Interviewer: The target is the PTS lactose/cellobiose transporter subunit IIA from Bacillota: METETEQHIMGIILHSGEANKKAFAALGEVRKRNFEQARALIKEASKESVQAHKVQTKLMQQEADDQKLEMNLLVVHAQDHLMNSLLTIDLIEELIEVFYELHH

The starting nanobody, numbered sequentially, is: QVQLQESGGGLVEAGGSLRLSCLGSGLSSSIIEVGWFRQAPGKEREFVASILWLHGLTNYADSVKGRFTISRDNAKNTVYLQMSSLKPEDTAVYYCAGQTWDLELVWGQGTQVTVSS

Here is the predicted structure of the unmutated complex.
């Protein structure tokens, strides 16, 4: 039986992982010169990051409701996944446009 | 030490607009997310909007979507809440809060927003 907090933390990890998977798939489509598909996939990756962010915001709301949260390695790990996925999406988004311009 | 200070509250007529500011001192990479909460007299504090400090992703309560916009200026260590189409039920004390990596919240002192009919 997982606490609500543990479920939220796993949700961050899950959505961040899906975001990374889709972002790298977008870069794979760039290798095939499928830039429209690459941009569609990076938008899908961004939707996963939005979901992960919503879960992080629930952690903020829990703390605001005096449901004190304990820092632990799982929380640190989840936040690490979230921030890495955001950087990955931003970087790959830039790479898509750089390679598009190079083929122009 | 992170400290937050709200400003921009006041009295405004229904349908009007107001812009709240949350100035942070000591802000750095230690803040994950900054949010606005509000509390009307006799009611529980409720979430309004939040923004990831470094990335800029935003989240909104359903009651304010389309009317409120949260933004930030990292260079000025400031988070803004642009409120439009204000309603009397938006009357509350508005609080800025920052969540640090250890999940604790740092709160501002609050700014009163009053929307008259």
């Amino acid at each position: 039986m997982e606490t609500e907090t543990e479920q939220h933390i796993m949700g961050i990890i899950l959505h961040s992982g899906e975001a990374n998977k889709k972002a790298f798939a977008a870069l794979g489509e760039v290798r095939k010169r499928n830039f429209e598909q690459a941009r569609a996939l990076i938008k899908e990756a961004s939707k996963e990051s939005v979901q992960a962010h919503k879960v992080q915001t629930k952690l903020m709301q829990q703390e605001a409701d005096d449901q004190k949260l304990e820092m632990n390695l799982l929380v640190v790990h989840a936040q690490d996944h979230l921030m890495n996925s955001l950087l990955t999406i931003d970087l790959i988004e830039e790479l898509i446009e750089v390679f598009y311009e190079l083929h122009h | 030490q992170v400290q937050l200070q709200e400003s921009g509250g006041g009295l405004v007529e229904a349908g009007g607009s107001l812009r709240l500011s949350c100035l942070g001192s000591g802000l750095s990479s230690s803040i994950i997310e900054v949010g606005w909460f509000r509390q009307a007299p006799g009611k529980e504090r409720e979430f309004v909007a939040s923004i990831l400090w470094l990335h800029g992703l935003t989240n909104y309560a359903d009651s304010v979507k389309g009317r409120f916009t949260i933004s930030r200026d990292n260079a000025k260590n400031t988070v803004y809440l642009q409120m439009s189409s204000l309603k009397p039920e938006d009357t509350a004390v508005y609080y800025c809060a920052g969540q640090t990596w250890d999940l604790e919240l740092v709160w501002g002192q609050g700014t009163q927003v009053t929307v008259s009919s």

All structures and binding effects here are computed, not measured.

What does Ile32Leu+Asp102Gly do?

Designer: Predicted affinity rises, making this the working design. In CDR1, Leu32 keeps isoleucine's packing against target Gln56 and Gln79 and adds Met83. In CDR3, Asp102 only grazed the target, whereas Gly102 hydrogen-bonds to Gln79 through its backbone, perhaps helped by glycine's flexibility. Either substitution could be responsible.

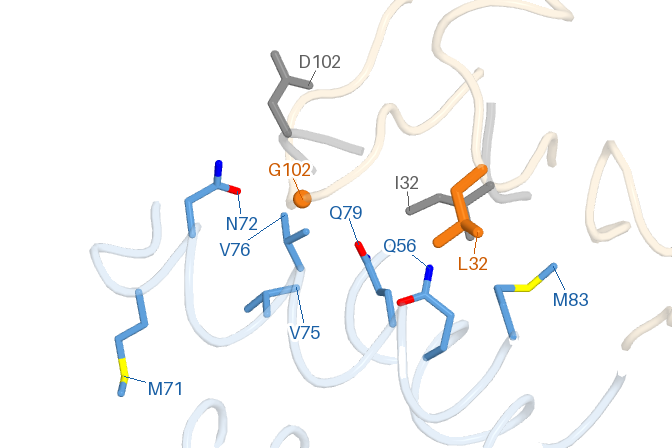
Ile32Leu+Asp102Gly near target Gln56, Gln79 and Met83, with old side chains gray, new ones orange and target residues blue. The close-ups each come from a single predicted structure, whose polar contacts are dashed; the discussion ignores those that don't recur across predictions.

Interviewer: And Leu105Tyr, in CDR3?

Designer: It is predicted to impair binding severely. Tyrosine keeps leucine's contacts with target Glu63 and Ala64 and adds Met60, but the binder's Arg45, Asn59 and Gly102 lose hydrogen bonds. The larger ring may shift the whole fit.

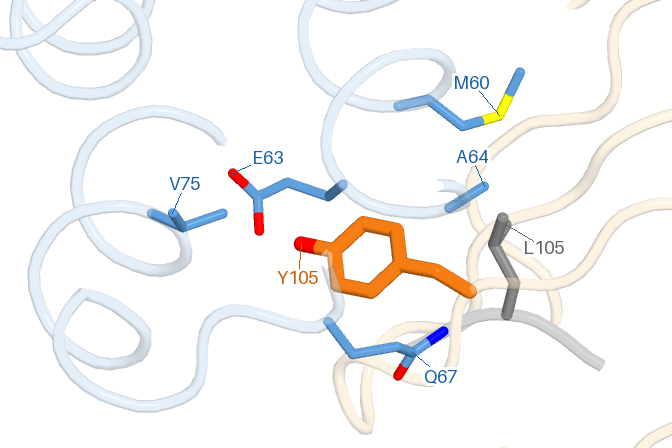
Leu105Tyr beside target Met60, Glu63 and Ala64.

Interviewer: What about Leu32Tyr+Glu33Arg?

Designer: Predicted affinity falls sharply, and the binder cannot be placed reliably. Glu33 had hydrogen-bonded to target His53, Gln56 and Thr57. A longer side chain of opposite charge could disrupt that network, though the tyrosine may contribute too.

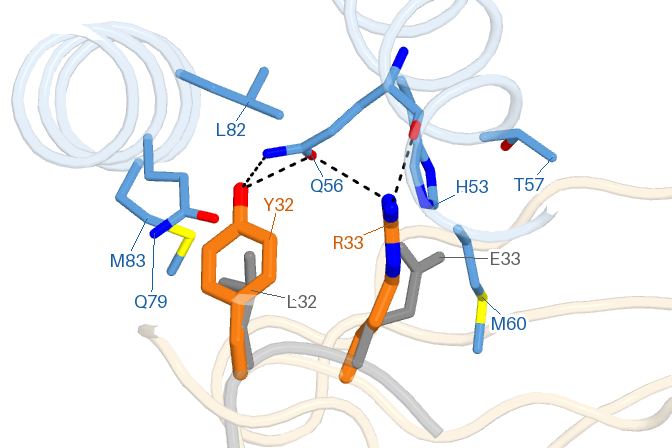
Leu32Tyr+Glu33Arg with target His53, Gln56, Thr57 and Gln79.

Interviewer: How does Leu103Gly+Glu104Arg fare in CDR3?

Designer: It is computed to be favorable and is carried forward. The contacts hardly explain why: glycine gives up leucine's packing on target Leu59, Leu69 and Val75, and position 104 remains peripheral, although binder Leu52 gains target Met83. A more flexible loop might help, as might removing a negative charge near target Glu63.

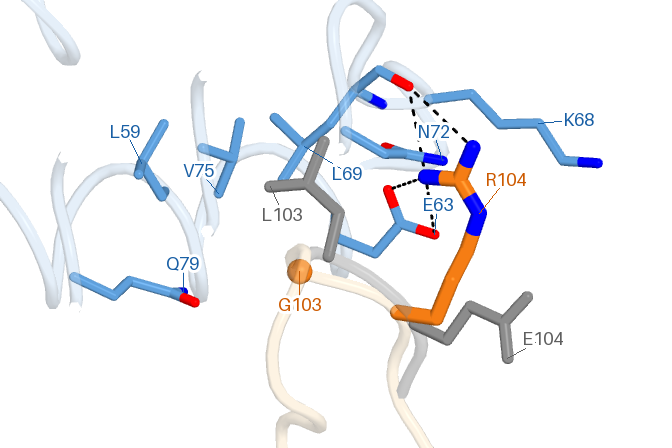
Leu103Gly+Glu104Arg near target Glu63, Leu69 and Val75.

Interviewer: What happens with Leu32Gln?

Designer: Predicted affinity falls. Glutamine hydrogen-bonds to target Gln56 and Gln79 but loses leucine's contact with Met83, while binder Glu33 loses its bond to Gln56. The new polar contacts apparently do not repay those losses.

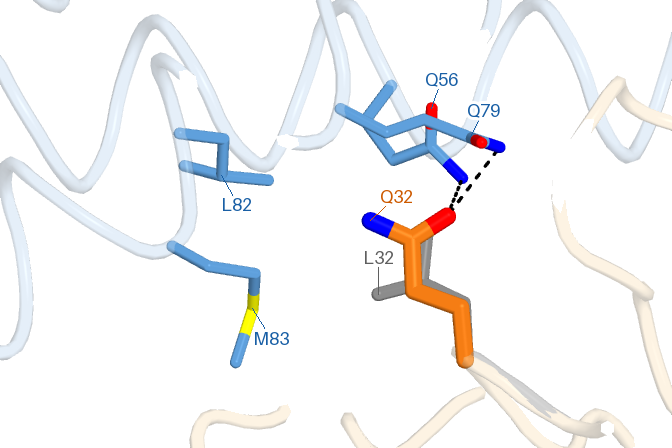
Leu32Gln among target Gln56, Gln79 and Met83.

Interviewer: And Arg104Lys?

Designer: Predicted affinity is essentially unchanged, so arginine stays. Both side chains are positive and only brush target Glu63, which suggests little depends on the choice between them.

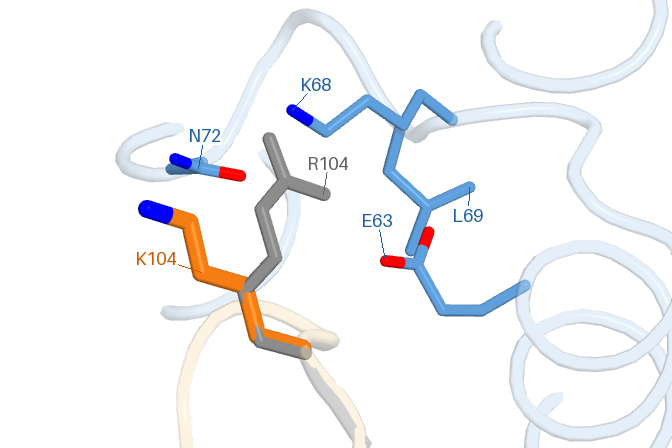
Arg104Lys near target Glu63 and Asn72.

Interviewer: What does Trp101Ala do in CDR3?

Designer: The substitution is computed to be unfavorable. Tryptophan lies against target Gln79 and Met83, a surface that alanine's methyl group can scarcely reach. Binder Leu52 also loses Met83, so the large ring seems to help keep this patch covered.

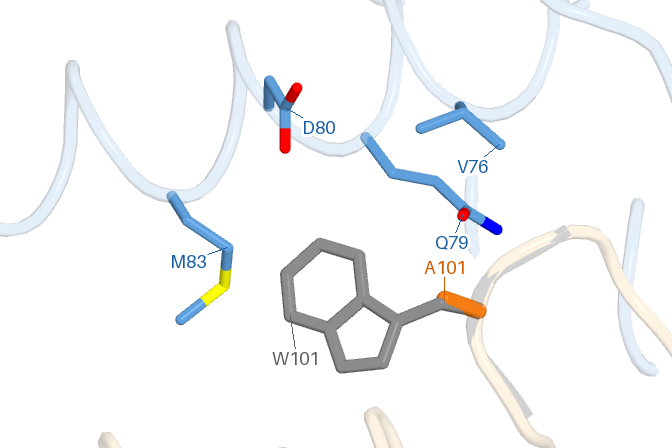
Trp101Ala beside target Gln79 and Met83.

Interviewer: What about Leu32Met+Gly103Arg?

Designer: This candidate is predicted to impair binding. Where glycine made only glancing contacts, Arg103 forms a salt bridge with target Glu63 and rests on Val75. However, position 32 and binder Leu52 both lose target Met83. That loss may outweigh the salt bridge, but the two substitutions cannot be judged separately.

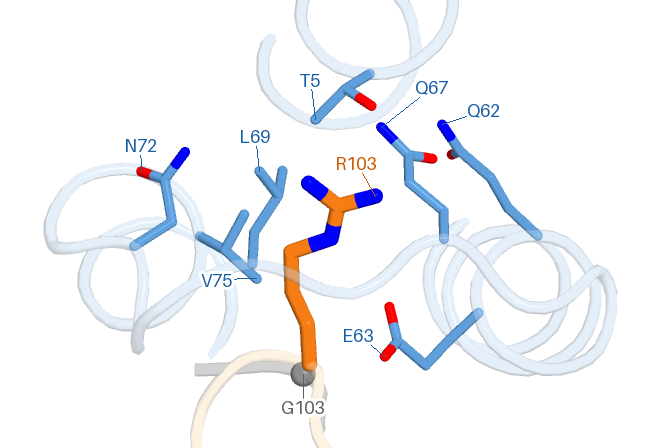
Gly103Arg near target Glu63 and Val75.

Interviewer: And Leu32Phe+Val34Thr, both in CDR1?

Designer: Predicted affinity drops. Phenylalanine keeps leucine's partners and adds target Leu82, while position 34 skims Met60 either way. Meanwhile, binder Glu33 loses its bond to target Thr57 and binder Leu52 loses Met83. The ring may displace its neighbors, though the threonine could also matter.

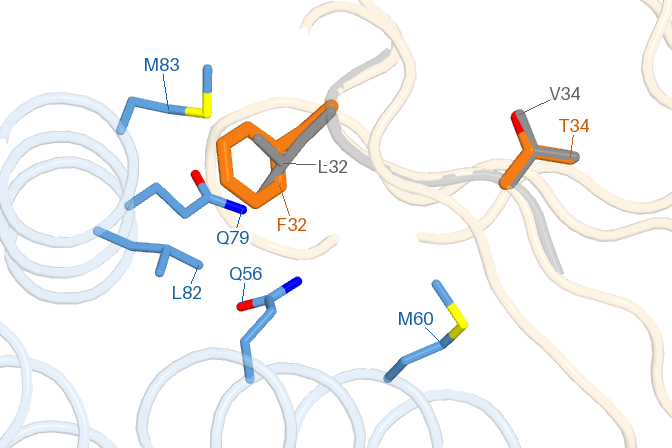
Leu32Phe+Val34Thr with target Met60, Leu82 and Met83.

Interviewer: How does Ser50Asp do in CDR2?

Designer: It is predicted to improve binding and joins the working design. Serine made little contact here, whereas aspartate hydrogen-bonds to target Thr57 and packs against Thr57 and Met60. Binder Glu33 gives up its own bond to Thr57, so the gain may come from closer packing, including binder Leu105 reaching Met60.

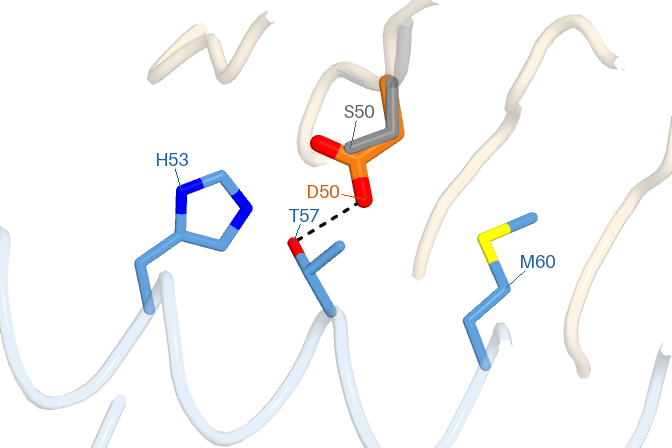
Ser50Asp facing target His53, Thr57 and Met60.

Interviewer: What about Leu32Tyr+Ala97Val?

Designer: The pair is computed to be unfavorable. Tyrosine retains leucine's packing and adds a hydrogen bond to the backbone of target Gln79. In CDR3, Val97 loses alanine's faint contact with target Met60, and binder Leu105 loses Met60 too. Weaker coverage there is a possible cause, but neither substitution is isolated.

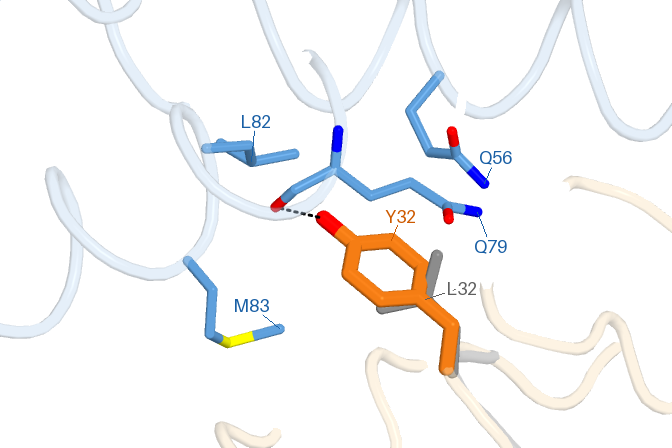
Leu32Tyr beside target Gln56, Gln79 and Met83.

Interviewer: And Arg104Lys+Leu105Val?

Designer: Predicted affinity falls steeply. Leucine packs against target Met60, Glu63 and Ala64, while the shorter valine only grazes the first two. Lys104 makes no lasting contact, but lysine alone was neutral earlier, so valine is the likelier cause.

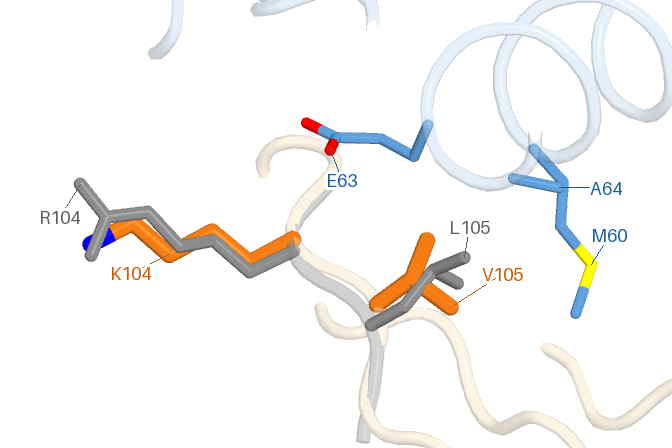
Arg104Lys+Leu105Val near target Met60, Glu63 and Ala64.

Interviewer: What does Glu33Asn+His55Phe do?

Designer: It is predicted to impair binding. The shorter Asn33 loses glutamate's hydrogen bonds to target His53 and Gln56. In CDR2, Phe55 packs against target Met83, Leu86 and Leu87 but cannot make histidine's bond to Asp90. The added nonpolar contact seems insufficient to offset the combined losses.

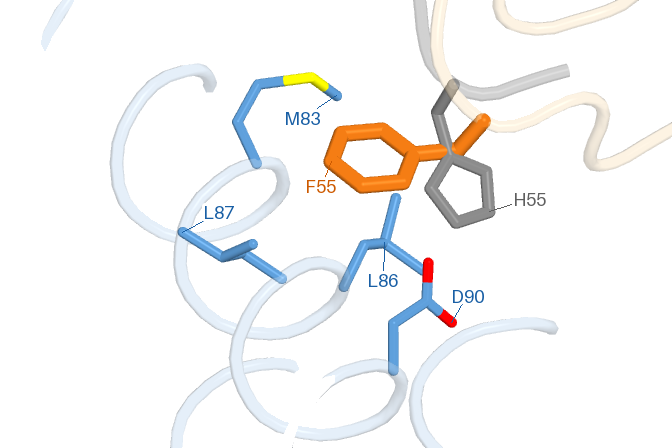
His55Phe among target Met83, Leu86, Leu87 and Asp90.

Interviewer: What about Leu52Pro+Leu57Gln in CDR2?

Designer: This candidate is computed to be strongly unfavorable. Pro52 keeps target His53 but trades Met83 for Leu86. Gln57 hydrogen-bonds to target Ser49 and the Val50 backbone, yet abandons leucine's packing on His53 and Leu86. The two leucines probably cover this helical surface better, and proline may also distort the loop.

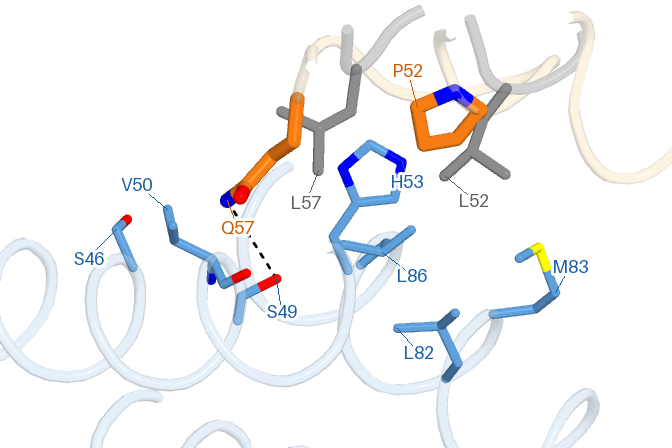
Leu52Pro+Leu57Gln near target Ser49, Val50, His53 and Leu86.

Interviewer: And Arg104Lys alone, with Asp50 now present?

Designer: It is computed to be neutral again, and arginine remains. Either residue makes only marginal contact with target Glu63.

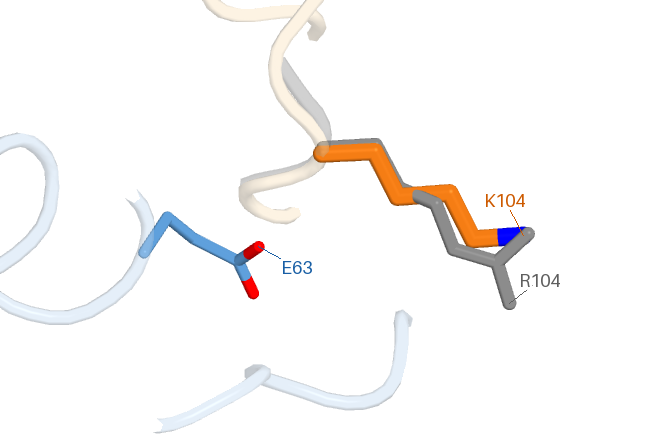
Arg104Lys near target Glu63.

Interviewer: What happens with Leu105Gln?

Designer: Predicted affinity falls a long way. Glutamine bonds to the backbone of target Met60 and Gln62 in place of leucine's packing, and the binder's framework residues Phe37 and Trp107 lose target Ala64. Together with tyrosine and valine, this suggests the site needs both leucine's shape and its nonpolar character.

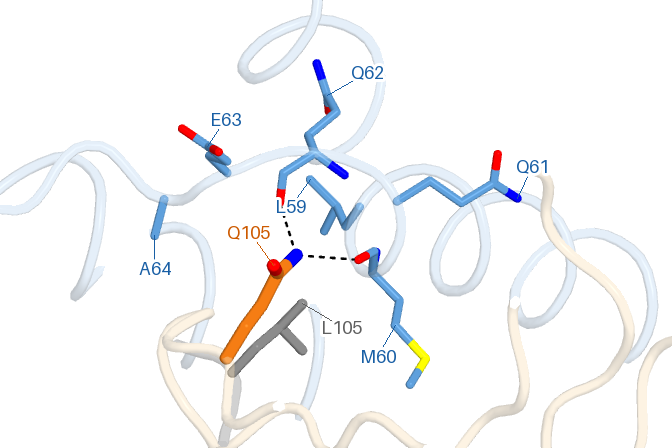
Leu105Gln beside target Met60, Gln62 and Ala64.

Interviewer: And Gly35Pro, in CDR1?

Designer: It is predicted to impair binding greatly. Proline packs against target Met60, which glycine only brushed, but binder Asp50 loses both its bond and its packing with target Thr57. The rigid ring may crowd the interface or strain the binder's backbone.

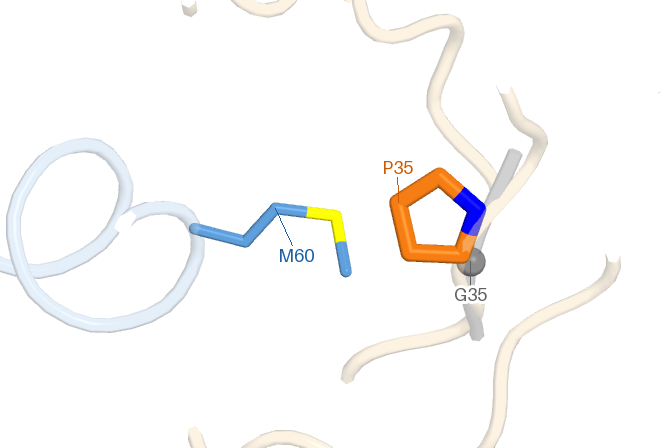
Gly35Pro next to target Met60.

Interviewer: How does Val34Tyr+Asp50Ala fare?

Designer: Predicted affinity declines. Tyr34, like valine, hardly contacts target Met60. Ala50 loses aspartate's bond to target Thr57 and most of its packing. Binder Glu33 regains Thr57, but binder His55 loses target Asp90. This fits a useful role for Asp50, although the tyrosine may share responsibility.

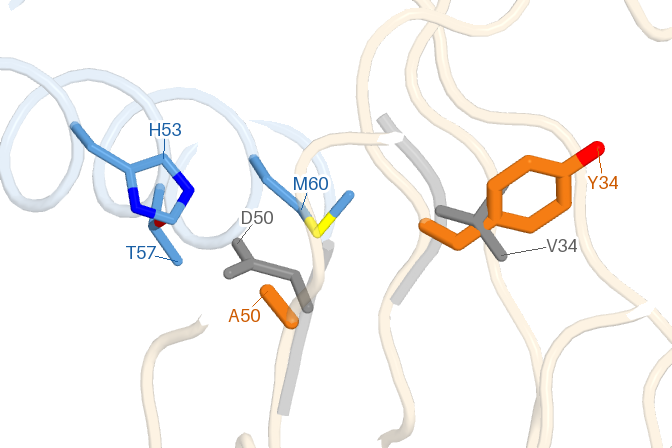
Val34Tyr+Asp50Ala with target His53, Thr57 and Met60.

Interviewer: Which design comes out best overall?

Designer: The one carrying Ile32Leu+Ser50Asp+Asp102Gly+Leu103Gly+Glu104Arg. It is predicted to bind far better than the start, with a confidently modelled interface: QVQLQESGGGLVEAGGSLRLSCLGSGLSSSILEVGWFRQAPGKEREFVADILWLHGLTNYADSVKGRFTISRDNAKNTVYLQMSSLKPEDTAVYYCAGQTWGGRLVWGQGTQVTVSS

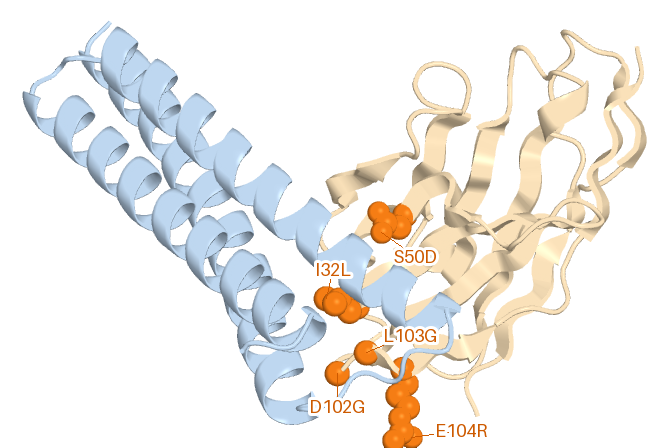
The final complex, with the target pale blue, the binder pale orange and side chains that differ from the start as orange spheres.

Interviewer: What does this target want from a binder?

Designer: The predictions favor nonpolar coverage of two helical patches. Around target Met60 and Ala64, that means leucine at binder position 105, alongside framework Phe37 and Trp107. Around target Gln79, Met83 and Leu86, it means leucines at binder positions 32, 52 and 57 and a large ring, tryptophan, at 101.

They also favor well-placed hydrogen bonds: binder Glu33 to target His53 and Gln56, binder Asp50 to target Thr57, binder His55 to target Asp90, and the binder's Gly102 backbone to target Gln79. Several of these residues were changed only in pairs, so their individual worth is less certain. Glycine is accepted at 103, and arginine or lysine serves equally at 104.

The predictions argue against proline at 35, shrinking Trp101, changing Leu105's size, and replacing the packing leucines with glutamine. A new hydrogen bond or salt bridge is no assurance of a predicted gain when existing contacts are lost along with it.